How does a protein grip a surface that is partly grease and partly bare backbone? This site on pyruvate formate lyase activating enzyme from Methanosarcinaceae set a loop, with hydrophobic side chains and hydrogen-bonding groups interspersed, beside a helix bearing an isoleucine and a phenylalanine. The binder was a nanobody, numbered here sequentially along its chain, as is the target. Every structure and outcome below was computed from models of the interface, and none was measured.

The target: MDVNFGEVIPISTIDWHGKASVVLFLRGCPFRCPYCHNYEILTVPDMVDVKELEKKIENSLIFVSSVVFSGGEPLAQKNAIMHLASYAKKKKLFVGIHTNGYYPDVVEELMDLGLVDKFFIDVKAPLDDPEMYGKAIGYGKYSVVPDPVDVVEKVRRSLSIITEKGMEYELRTTAIRGFIGEPDDIAKIASSIAPYLSMSSATYVIQQGIPANAMDENMRDIVPFSRDEMLELAGRAHEFVDNVWIRTKEKGNEKVNFESN

The starting nanobody: QVQLQESGGGLVQPGGSLRLSCAASGSLSSFDVMGWYRQDPGKGRELVALIVSGQPPLYAGSVKGRFTISRDNAKNTVYLEMSSLKPEDTAVYYCNAARFNPGKDITEFWGQGTQVTVSS

The two are predicted to dock like this:
């Protein structure tokens, strides 16, 4: 079977906190997020034999305890993900998936087959604001991007499936100054995802957007939020969500401690 | 061919401290990955601590908060500072170094191992 493949990170300590991971980036995505920093991975195919990806996992086995599937949207290649996740489980690896949540039926099938240990799900805008979600995913500018009403419905369904079945997961939002990620935007996103996070101790991560290589050239000059500004954003999320982390280039993954009385 | 030489192992009482050193025969900055592994008799090697260039250190859950990995590029040496040692930390400790080749292959090197014994 051929897989639309981007690249590999042989060993990562940041893509799954607490584990060493081999990270496989798959090509293709239903979205065109303006801040995506590798638009070639979204649109330019590179078909390789699935056995080559198995070999990349094999080469990292002595160093890693997990495989993380990322890229554009790995769940857009259902058969490839099912095959590679099965291979990783056979090698006694934990399986993590970075997904935009647009494929709830694939999420459900992976869980039913026991092929995934953790989902890392991008929530790109408030789940109750399809217009803002459409802006975050490039709707209108790119004809291939799905209707945002359908997208938020699919993302909500993915979250419901994951939370109802007790799967380990993390929700993530990329924060970009002057775009999605201002303090009020973060509060709205946190409010819309709070029902899903209240059923578990799952983590909400606010990721520092680094748009220097963004697909949208107009974003490339945007100054990233500072770490102190990222902590302020975490405070806005904490109005609705207890377990908030930030991810910055300065310090990696950090749990934000809020004073408790 | 790079050689790794461990030192600093030995016998220590529970609650004690040790510092393991791993001297590399080549430039330490040429490696993408440095780590410490340990092996109990009859078991496979277990990750203890790992440094990947440009990323935070990773620790096994059983040693987090007690062990610290560091590297000194000027001395071409990787350290493992071990504190609050427990009998279950008794093992042969191996230093590892690796680099990523352009073809995504991994070239790896291992030390001979150094015994750490925590007497109960």
């Amino acid at each position: 079977m051929d897989v639309n493949f981007g690249e590999v990170i042989p060993i990562s300590t940041i893509d799954w906190h607490g584990k060493a991971s081999v990270v496989l980036f798959l090509r293709g995505c239903p979205f065109r997020c303006p801040y995506c920093h590798n638009y070639e991975i979204l649109t330019v195919p590179d078909m390789v034999d699935v056995k080559e990806l198995e070999k990349k996992i094999e080469n990292s086995l002595i160093f890693v305890s997990s495989v993380v599937f990322s890229g554009g949207e790995p769940l857009a290649q259902k058969n490839a993900i099912m095959h590679l996740a099965s291979y990783a489980k056979k090698k006694k690896l934990f399986v993590g998936i970075h997904t935009n949540g647009y494929y709830p039926d694939v999420v459900e099938e992976l869980m039913d087959l026991g092929l995934v240990d953790k989902f890392f799900i991008d929530v790109k805008a408030p789940l109750d604001d399809p217009e803002m979600y459409g802006k975050a995913i490039g709707y209108g500018k790119y004809s291939v991007v799905p209707d945002p009403v359908d997208v938020v419905e699919k993302v909500r369904r993915s979250l419901s499936i994951i939370t109802e079945k007790g799967m380990e997961y993390e929700l993530r939002t990329t924060a970009i100054r002057g775009f999605i990620g201002e303090p009020d935007d973060i509060a709205k996103i946190a409010s819309s995802i709070a029902p899903y996070l209240s059923m578990s101790s799952a983590t909400y991560v606010i990721q520092q957007g680094i748009p220097a290589n963004a697909m949208d050239e107009n974003m490339r000059d945007i100054v990233p939020f500072s770490r102190d500004e990222m902590l302020e954003l975490a405070g806005r999320a904490h109005e609705f969500v207890d377990n908030v982390w930030i991810r910055t280039k300065e310090k990696g993954n950090e749990k934000v401690n809020f004073e408790s009385n | 061919q790079v050689q790794l030489q461990e030192s600093g192992g030995g016998l220590v009482q529970p609650g004690g401290s040790l510092r393991l050193s791993c001297a590399a025969s080549g430039s330490l900055s040429s490696f993408d990955v440095m780590g410490w592994y340990r092996q109990d008799p009859g078991k496979g090697r277990e990750l203890v601590a790992l440094i990947v260039s440009g990323q935070p250190p990773l620790y096994a859950g059983s040693v987090k908060g007690r062990f610290t990995i560091s590297r000194d590029n000027a001395k071409n040496t990787v350290y493992l500072e071990m504190s609050s040692l427990k009998p279950e930390d008794t093992a042969v400790y191996y230093c590892n170094a690796a680099r990523f080749n352009p073809g995504k292959d991994i070239t790896e090197f291992w030390g001979q191992g150094t015994q750490v014994t925590v007497s109960s």

The first candidate changed the binder's CDR2: valine 52 to leucine, proline 56 to threonine and leucine 58 to glutamine. Val52 had touched the target's Thr13, Pro56 had hydrogen-bonded to Thr13 through its backbone and rested on Ile14, and Leu58 had covered Thr13, Gly18, Lys19 and Ala20. The edits hurt predicted binding badly. No reliable pose emerged, perhaps because the loop lost both a rigid proline and hydrophobic surface.

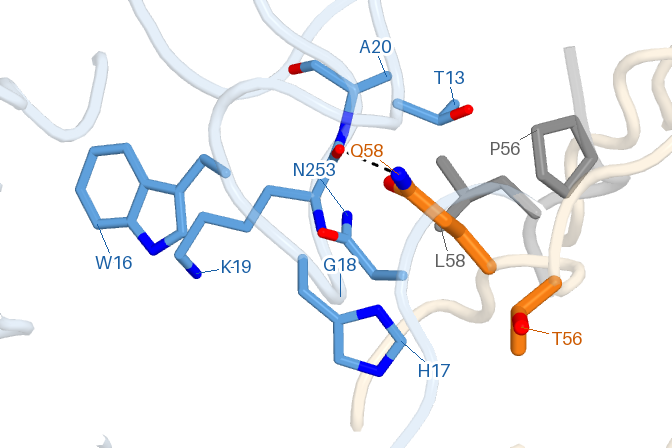
Leucine 58 to glutamine and proline 56 to threonine near the target's Thr13 and Gly18 to Ala20, with old side chains gray, new ones orange and target residues blue. These views use one predicted model apiece and draw its polar contacts as dashes; the text counts only contacts that most of the models share.

Next came leucine 58 to valine, at that same patch, and glycine 103 to lysine, at a CDR3 position without steady contact. Predicted binding improved, making this the best design so far. Val58 kept Thr13, Gly18 and Lys19 but let go of Ala20, Lys103 stayed clear of the target, and the binder's framework Tyr37 gained a hydrogen bond to the backbone of the target's Ile62. The binder may have settled differently, though neither edit could be credited alone.

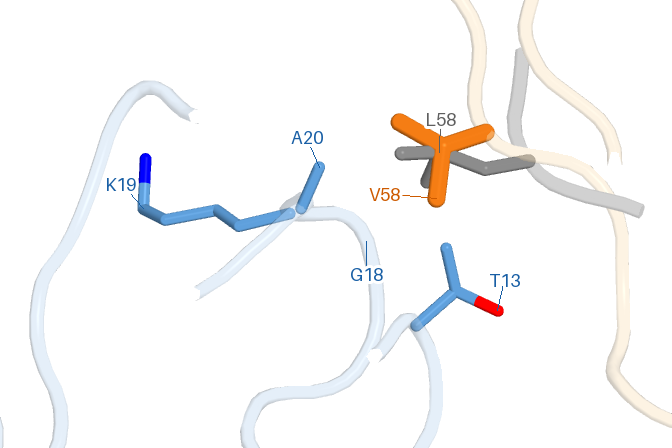
Leucine 58 to valine beside the target's Thr13, Gly18, Lys19 and Ala20.

Building on that, a candidate took proline 102 to alanine and glutamate 108 to glutamine in CDR3. Pro102 had no lasting contact, while Glu108 lay against the target's Phe63. Modelled binding was enhanced, and both edits were carried forward. The contacts were unchanged and offered no explanation, although a neutral amide might sit more comfortably than a negative charge beside an aromatic ring.

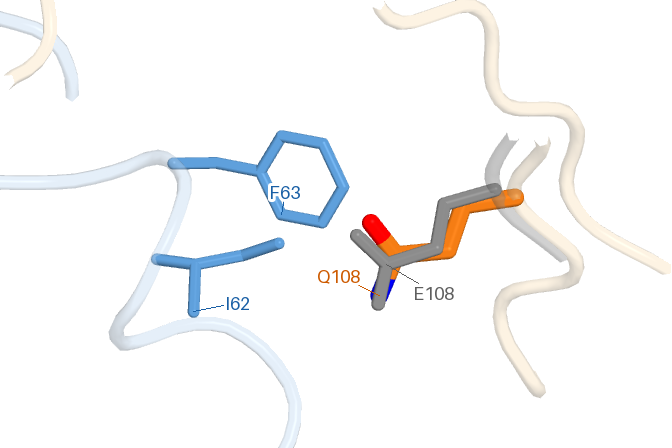
Glutamate 108 to glutamine near the target's Ile62 and Phe63.

Glutamine 55 to arginine, proline 56 to isoleucine and phenylalanine 100 to lysine followed. Gln55 had hydrogen-bonded to the target's Thr13, including its backbone, and touched Ile14 alongside Pro56. Phe100 had covered Pro10 and Ile11. The combination appeared to compromise predicted binding severely, leaving no trustworthy pose. It plausibly disturbed the hydrogen bonds while bringing charge to a greasy patch.

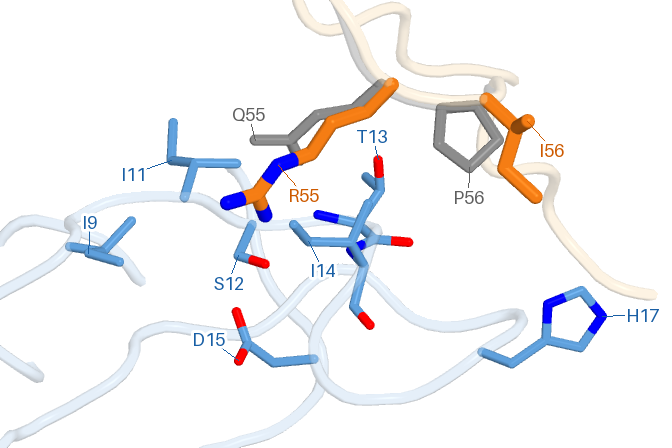
Glutamine 55 to arginine and proline 56 to isoleucine, overlaid on the earlier pose near the target's Thr13 and Ile14.

Another candidate combined valine 33 to leucine, leucine 50 to tyrosine and alanine 98 to phenylalanine. Val33, in CDR1, had touched the target's Ile11, Leu50 had grazed Ile11, Ala20 and Phe63, and Ala98 had met Phe63. Predicted affinity fell steeply, and the binder could not be placed with confidence. Every replacement was larger, so crowding was a reasonable suspect.

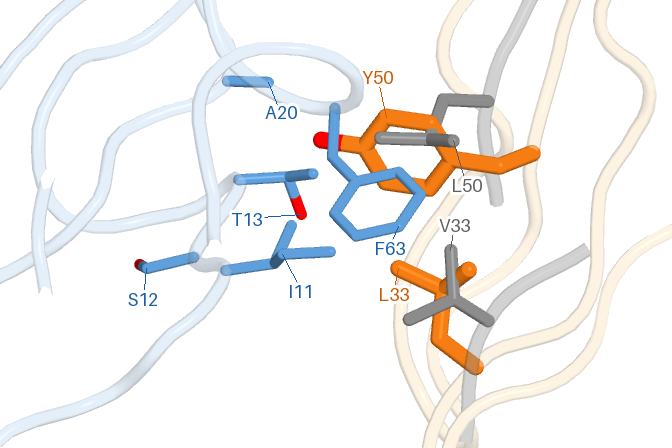
Leucine 50 to tyrosine and valine 33 to leucine around the target's Ile11, Ala20 and Phe63.

In CDR3 came phenylalanine 100 to leucine, lysine 104 to histidine and isoleucine 106 to valine. All had touched the target's Pro10, with Phe100 also reaching Ile11, Lys104 reaching Val8 and Ile106 reaching Phe63. Against the best design so far, this lowered predicted affinity sharply. His104 kept its partners, but Leu100 lost Ile11 and Val106 lost Pro10. The binder's Val33 and Leu50 picked up Phe63, and Val52 picked up Ile11, apparently too little to offset the thinner CDR3 packing.

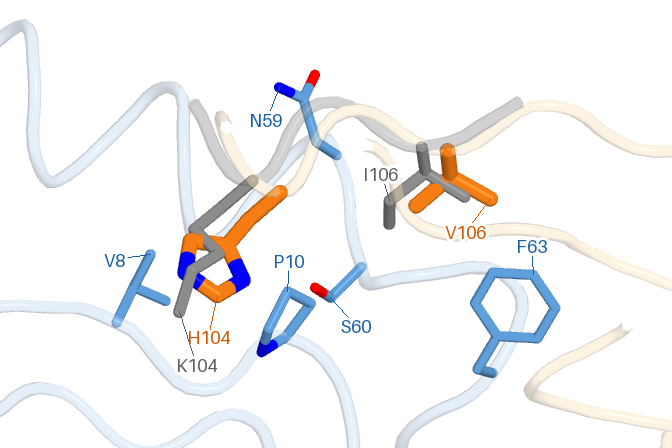
Lysine 104 to histidine and isoleucine 106 to valine near the target's Val8, Pro10 and Phe63.

Then came leucine 28 to isoleucine, phenylalanine 100 to isoleucine and lysine 104 to alanine. Leu28 in CDR1 had no steady partner, while Phe100 and Lys104 flanked the target's Pro10 and touched Ile11 and Val8, respectively. The set helped predicted binding and became the best design so far. Ile28 remained out of contact, and Ile100 and Ala104 touched only Pro10. Compact nonpolar groups may have suited that ring, but the contacts alone did not account for the gain.

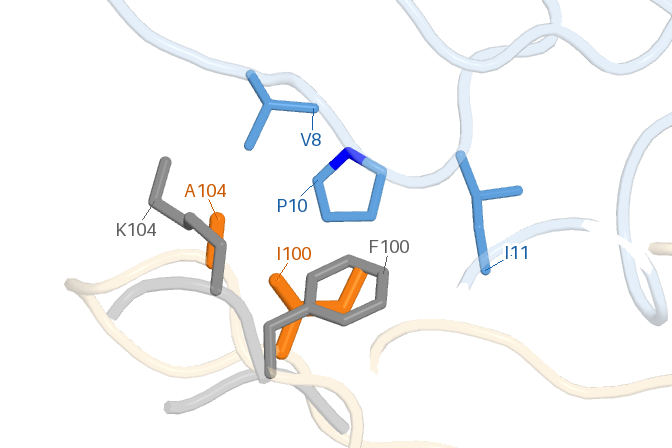
Lysine 104 to alanine and phenylalanine 100 to isoleucine by the target's Val8, Pro10 and Ile11.

The next candidate carried proline 56 to leucine, asparagine 96 to histidine and isoleucine 106 to phenylalanine. Pro56 had held the target's Thr13 and Ile14, Asn96 in CDR3 had brushed Phe63, and Ile106 now spanned Pro10, Ile11 and Phe63. Predicted binding deteriorated greatly. Leu56 kept the backbone hydrogen bond but lost Ile14, His96 met Phe63, and Phe106 extended to Asn59 and Ser60. The added bulk may have unsettled the fit despite touching more of the helix.

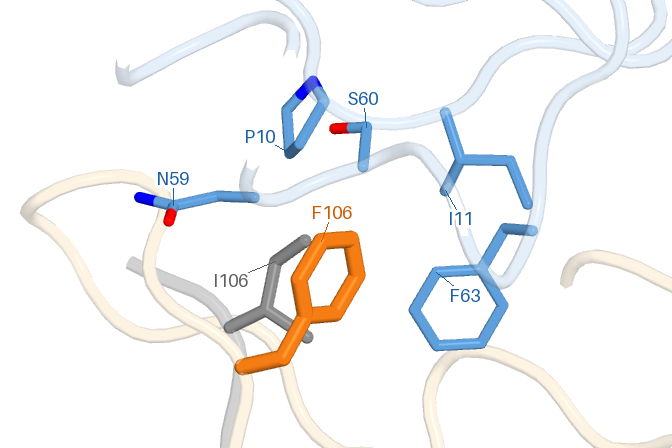
Isoleucine 106 to phenylalanine among the target's Pro10, Ile11, Asn59, Ser60 and Phe63.

Isoleucine 106 to phenylalanine was also tried with leucine 50 to lysine and asparagine 96 to aspartate. Leu50 and Asn96 had both skimmed the target's Phe63, on which Ile106 rested. Modelled binding was greatly reduced, with no dependable pose. Charges beside this hydrophobic patch probably paid a price for shedding water, though the larger ring could also have contributed.

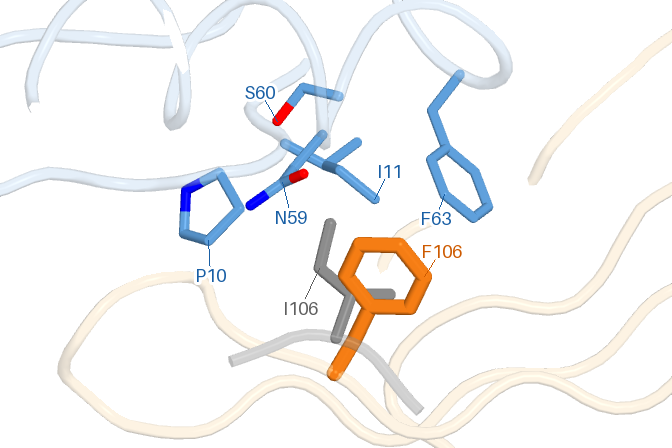
Isoleucine 106 to phenylalanine, overlaid on the earlier pose near the target's Pro10, Ile11 and Phe63.

Valine 52 to asparagine was joined by proline 56 to leucine and alanine 104 to valine. Val52 had lightly touched the target's Ile11 and Thr13, Pro56 had held Thr13 and Ile14, and Ala104 had sat on Pro10. The edits appeared to weaken predicted binding drastically. Asn52 hydrogen-bonded to Thr13, but Leu56 did not, and the binder's Gln55 lost its hold on Thr13 and Ile14. Val104 left Pro10 and grazed the target's Lys56. The new bond seemed a poor trade for the old network.

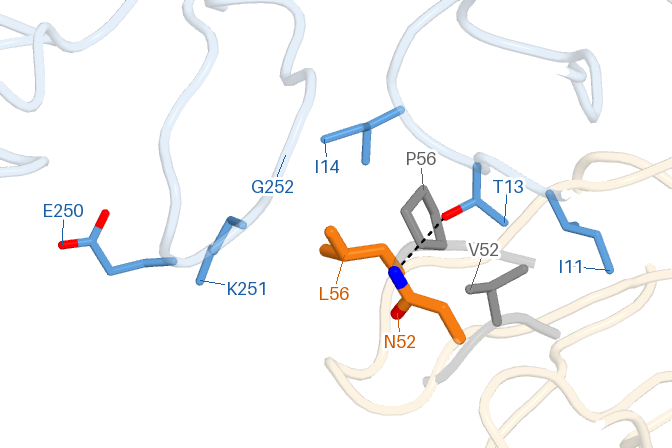
Proline 56 to leucine and valine 52 to asparagine near the target's Ile11, Thr13 and Ile14.

Valine 33 to tyrosine and isoleucine 106 to leucine altered residues that shared the target's Ile11, with Ile106 also on Pro10 and Phe63. Predicted affinity dropped a long way, and no convincing pose was found. Tyrosine may have been too bulky, or leucine's different branching may have fitted poorly.

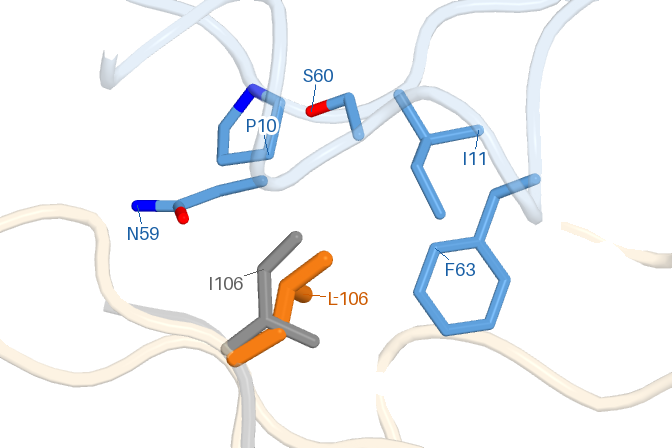
Isoleucine 106 to leucine near the target's Pro10, Ile11 and Phe63.

Another pairing was valine 52 to phenylalanine and proline 56 to glutamine, both of which had faced the target's Thr13. It left predicted affinity far below the best design so far. Phe52 settled against Ile11 and Thr13, but Gln56 had no steady partner and the binder's Gln55 slipped off Ile14. Extra packing, including some on the helix, apparently could not replace the CDR2 grip.

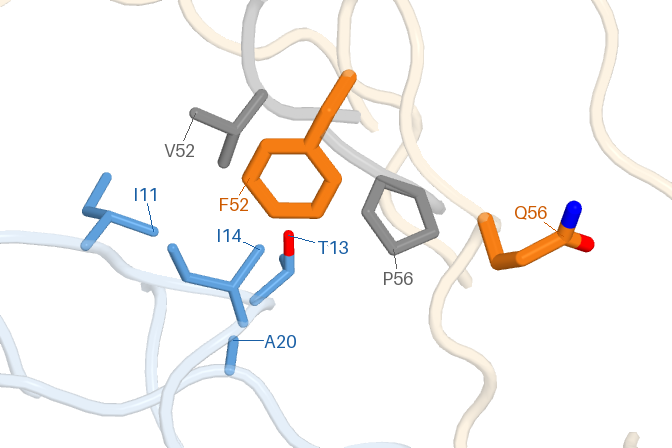
Valine 52 to phenylalanine and proline 56 to glutamine by the target's Ile11, Thr13 and Ile14.

Valine 58 to leucine and lysine 103 to glycine restored starting residues. Val58 had touched the target's Thr13, Gly18 and Lys19, and Lys103 nothing steadily. This did heavy damage to predicted binding. Leu58 regained Ala20 and the Gly103 backbone hydrogen-bonded to the target's Lys56, but the binder's Tyr37 stopped packing against Ile62. That echoed the earlier link between this pair and Tyr37, again without separating the edits.

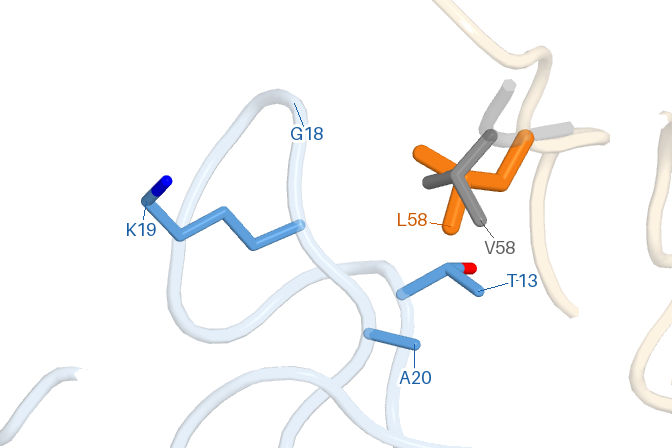
Valine 58 to leucine beside the target's Thr13, Gly18, Lys19 and Ala20.

Valine 58 to proline came with asparagine 96 to arginine, changing the binder's contact with the target's Thr13, Gly18 and Lys19 and its glancing one with Phe63. Predicted binding worsened dramatically. Pro58 kept the same partners and Arg96 reached Ile62, but the binder's Pro56 lost Ile14. A second proline might have strained CDR2, or arginine might have been unwelcome beside the hydrophobic helix face.

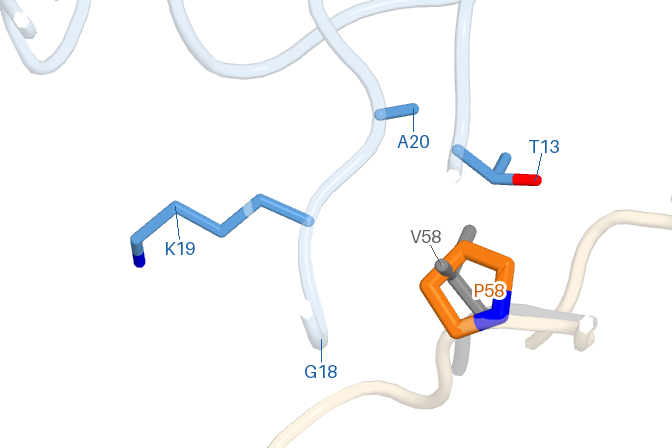
Valine 58 to proline beside the target's Thr13, Gly18, Lys19 and Ala20.

A further candidate took valine 52 to tyrosine, proline 56 to tryptophan and alanine 104 to glycine. Val52 had skimmed the target's Ile11 and Thr13, Pro56 had held Thr13 and Ile14, and Ala104 had touched Pro10. Modelled binding was much reduced. Tyr52 reached Ala20 and hydrogen-bonded to the Phe63 backbone, Trp56 lay against Thr13 and Gly18, and Gly104 hardly met Pro10. The hydrogen bonds from positions 55 and 56 to Thr13 vanished, suggesting that the large rings displaced the loop.

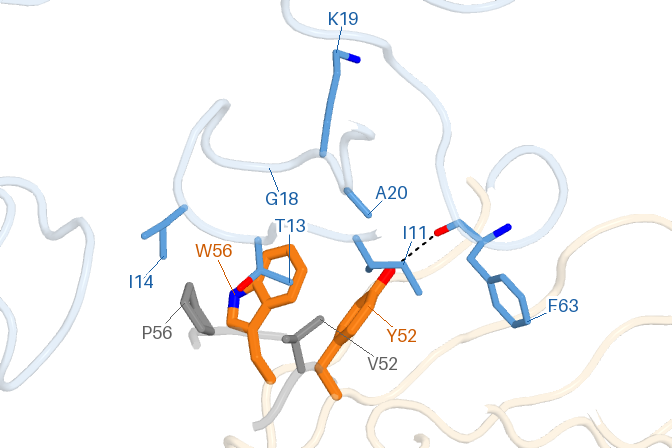
Proline 56 to tryptophan and valine 52 to tyrosine near the target's Ile11, Thr13, Gly18, Ala20 and Phe63.

The overall best was the seventh candidate, carrying Ile28, Val58, Ile100, Ala102, Lys103, Ala104 and Gln108. Its interface was confidently modelled, and its predicted binding was far better than at the start.

Its sequence: QVQLQESGGGLVQPGGSLRLSCAASGSISSFDVMGWYRQDPGKGRELVALIVSGQPPVYAGSVKGRFTISRDNAKNTVYLEMSSLKPEDTAVYYCNAARINAKADITQFWGQGTQVTVSS

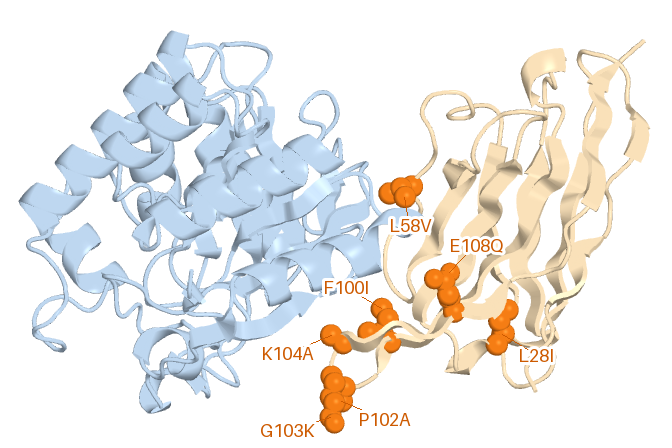
The whole final complex, with the target pale blue, the binder pale orange and side chains that differ from the start shown as orange spheres.

At the target's Thr13 and Ile14, the predictions favored the binder's Gln55 and Pro56 for hydrogen bonding and packing, with compact Val58 alongside. Every candidate that replaced Pro56 fared far worse, though always with other edits present. Over the target's Pro10, Ile11 and Phe63, they favored modest aliphatic side chains: Val33, Ala98, Ile100, Ala104 and the bridging Ile106. Neutral Gln108 bordered Phe63, while framework Tyr37 and Trp110 held Ile62, the tyrosine also bonding to its backbone.

Because edits came in groups, these were tendencies, but the predictions argued against extra bulk at binder positions 33, 50, 52, 98 and 106, against charge at 50, 96 and 100, and against buying new contacts at the cost of the hydrogen bonds to the target's Thr13.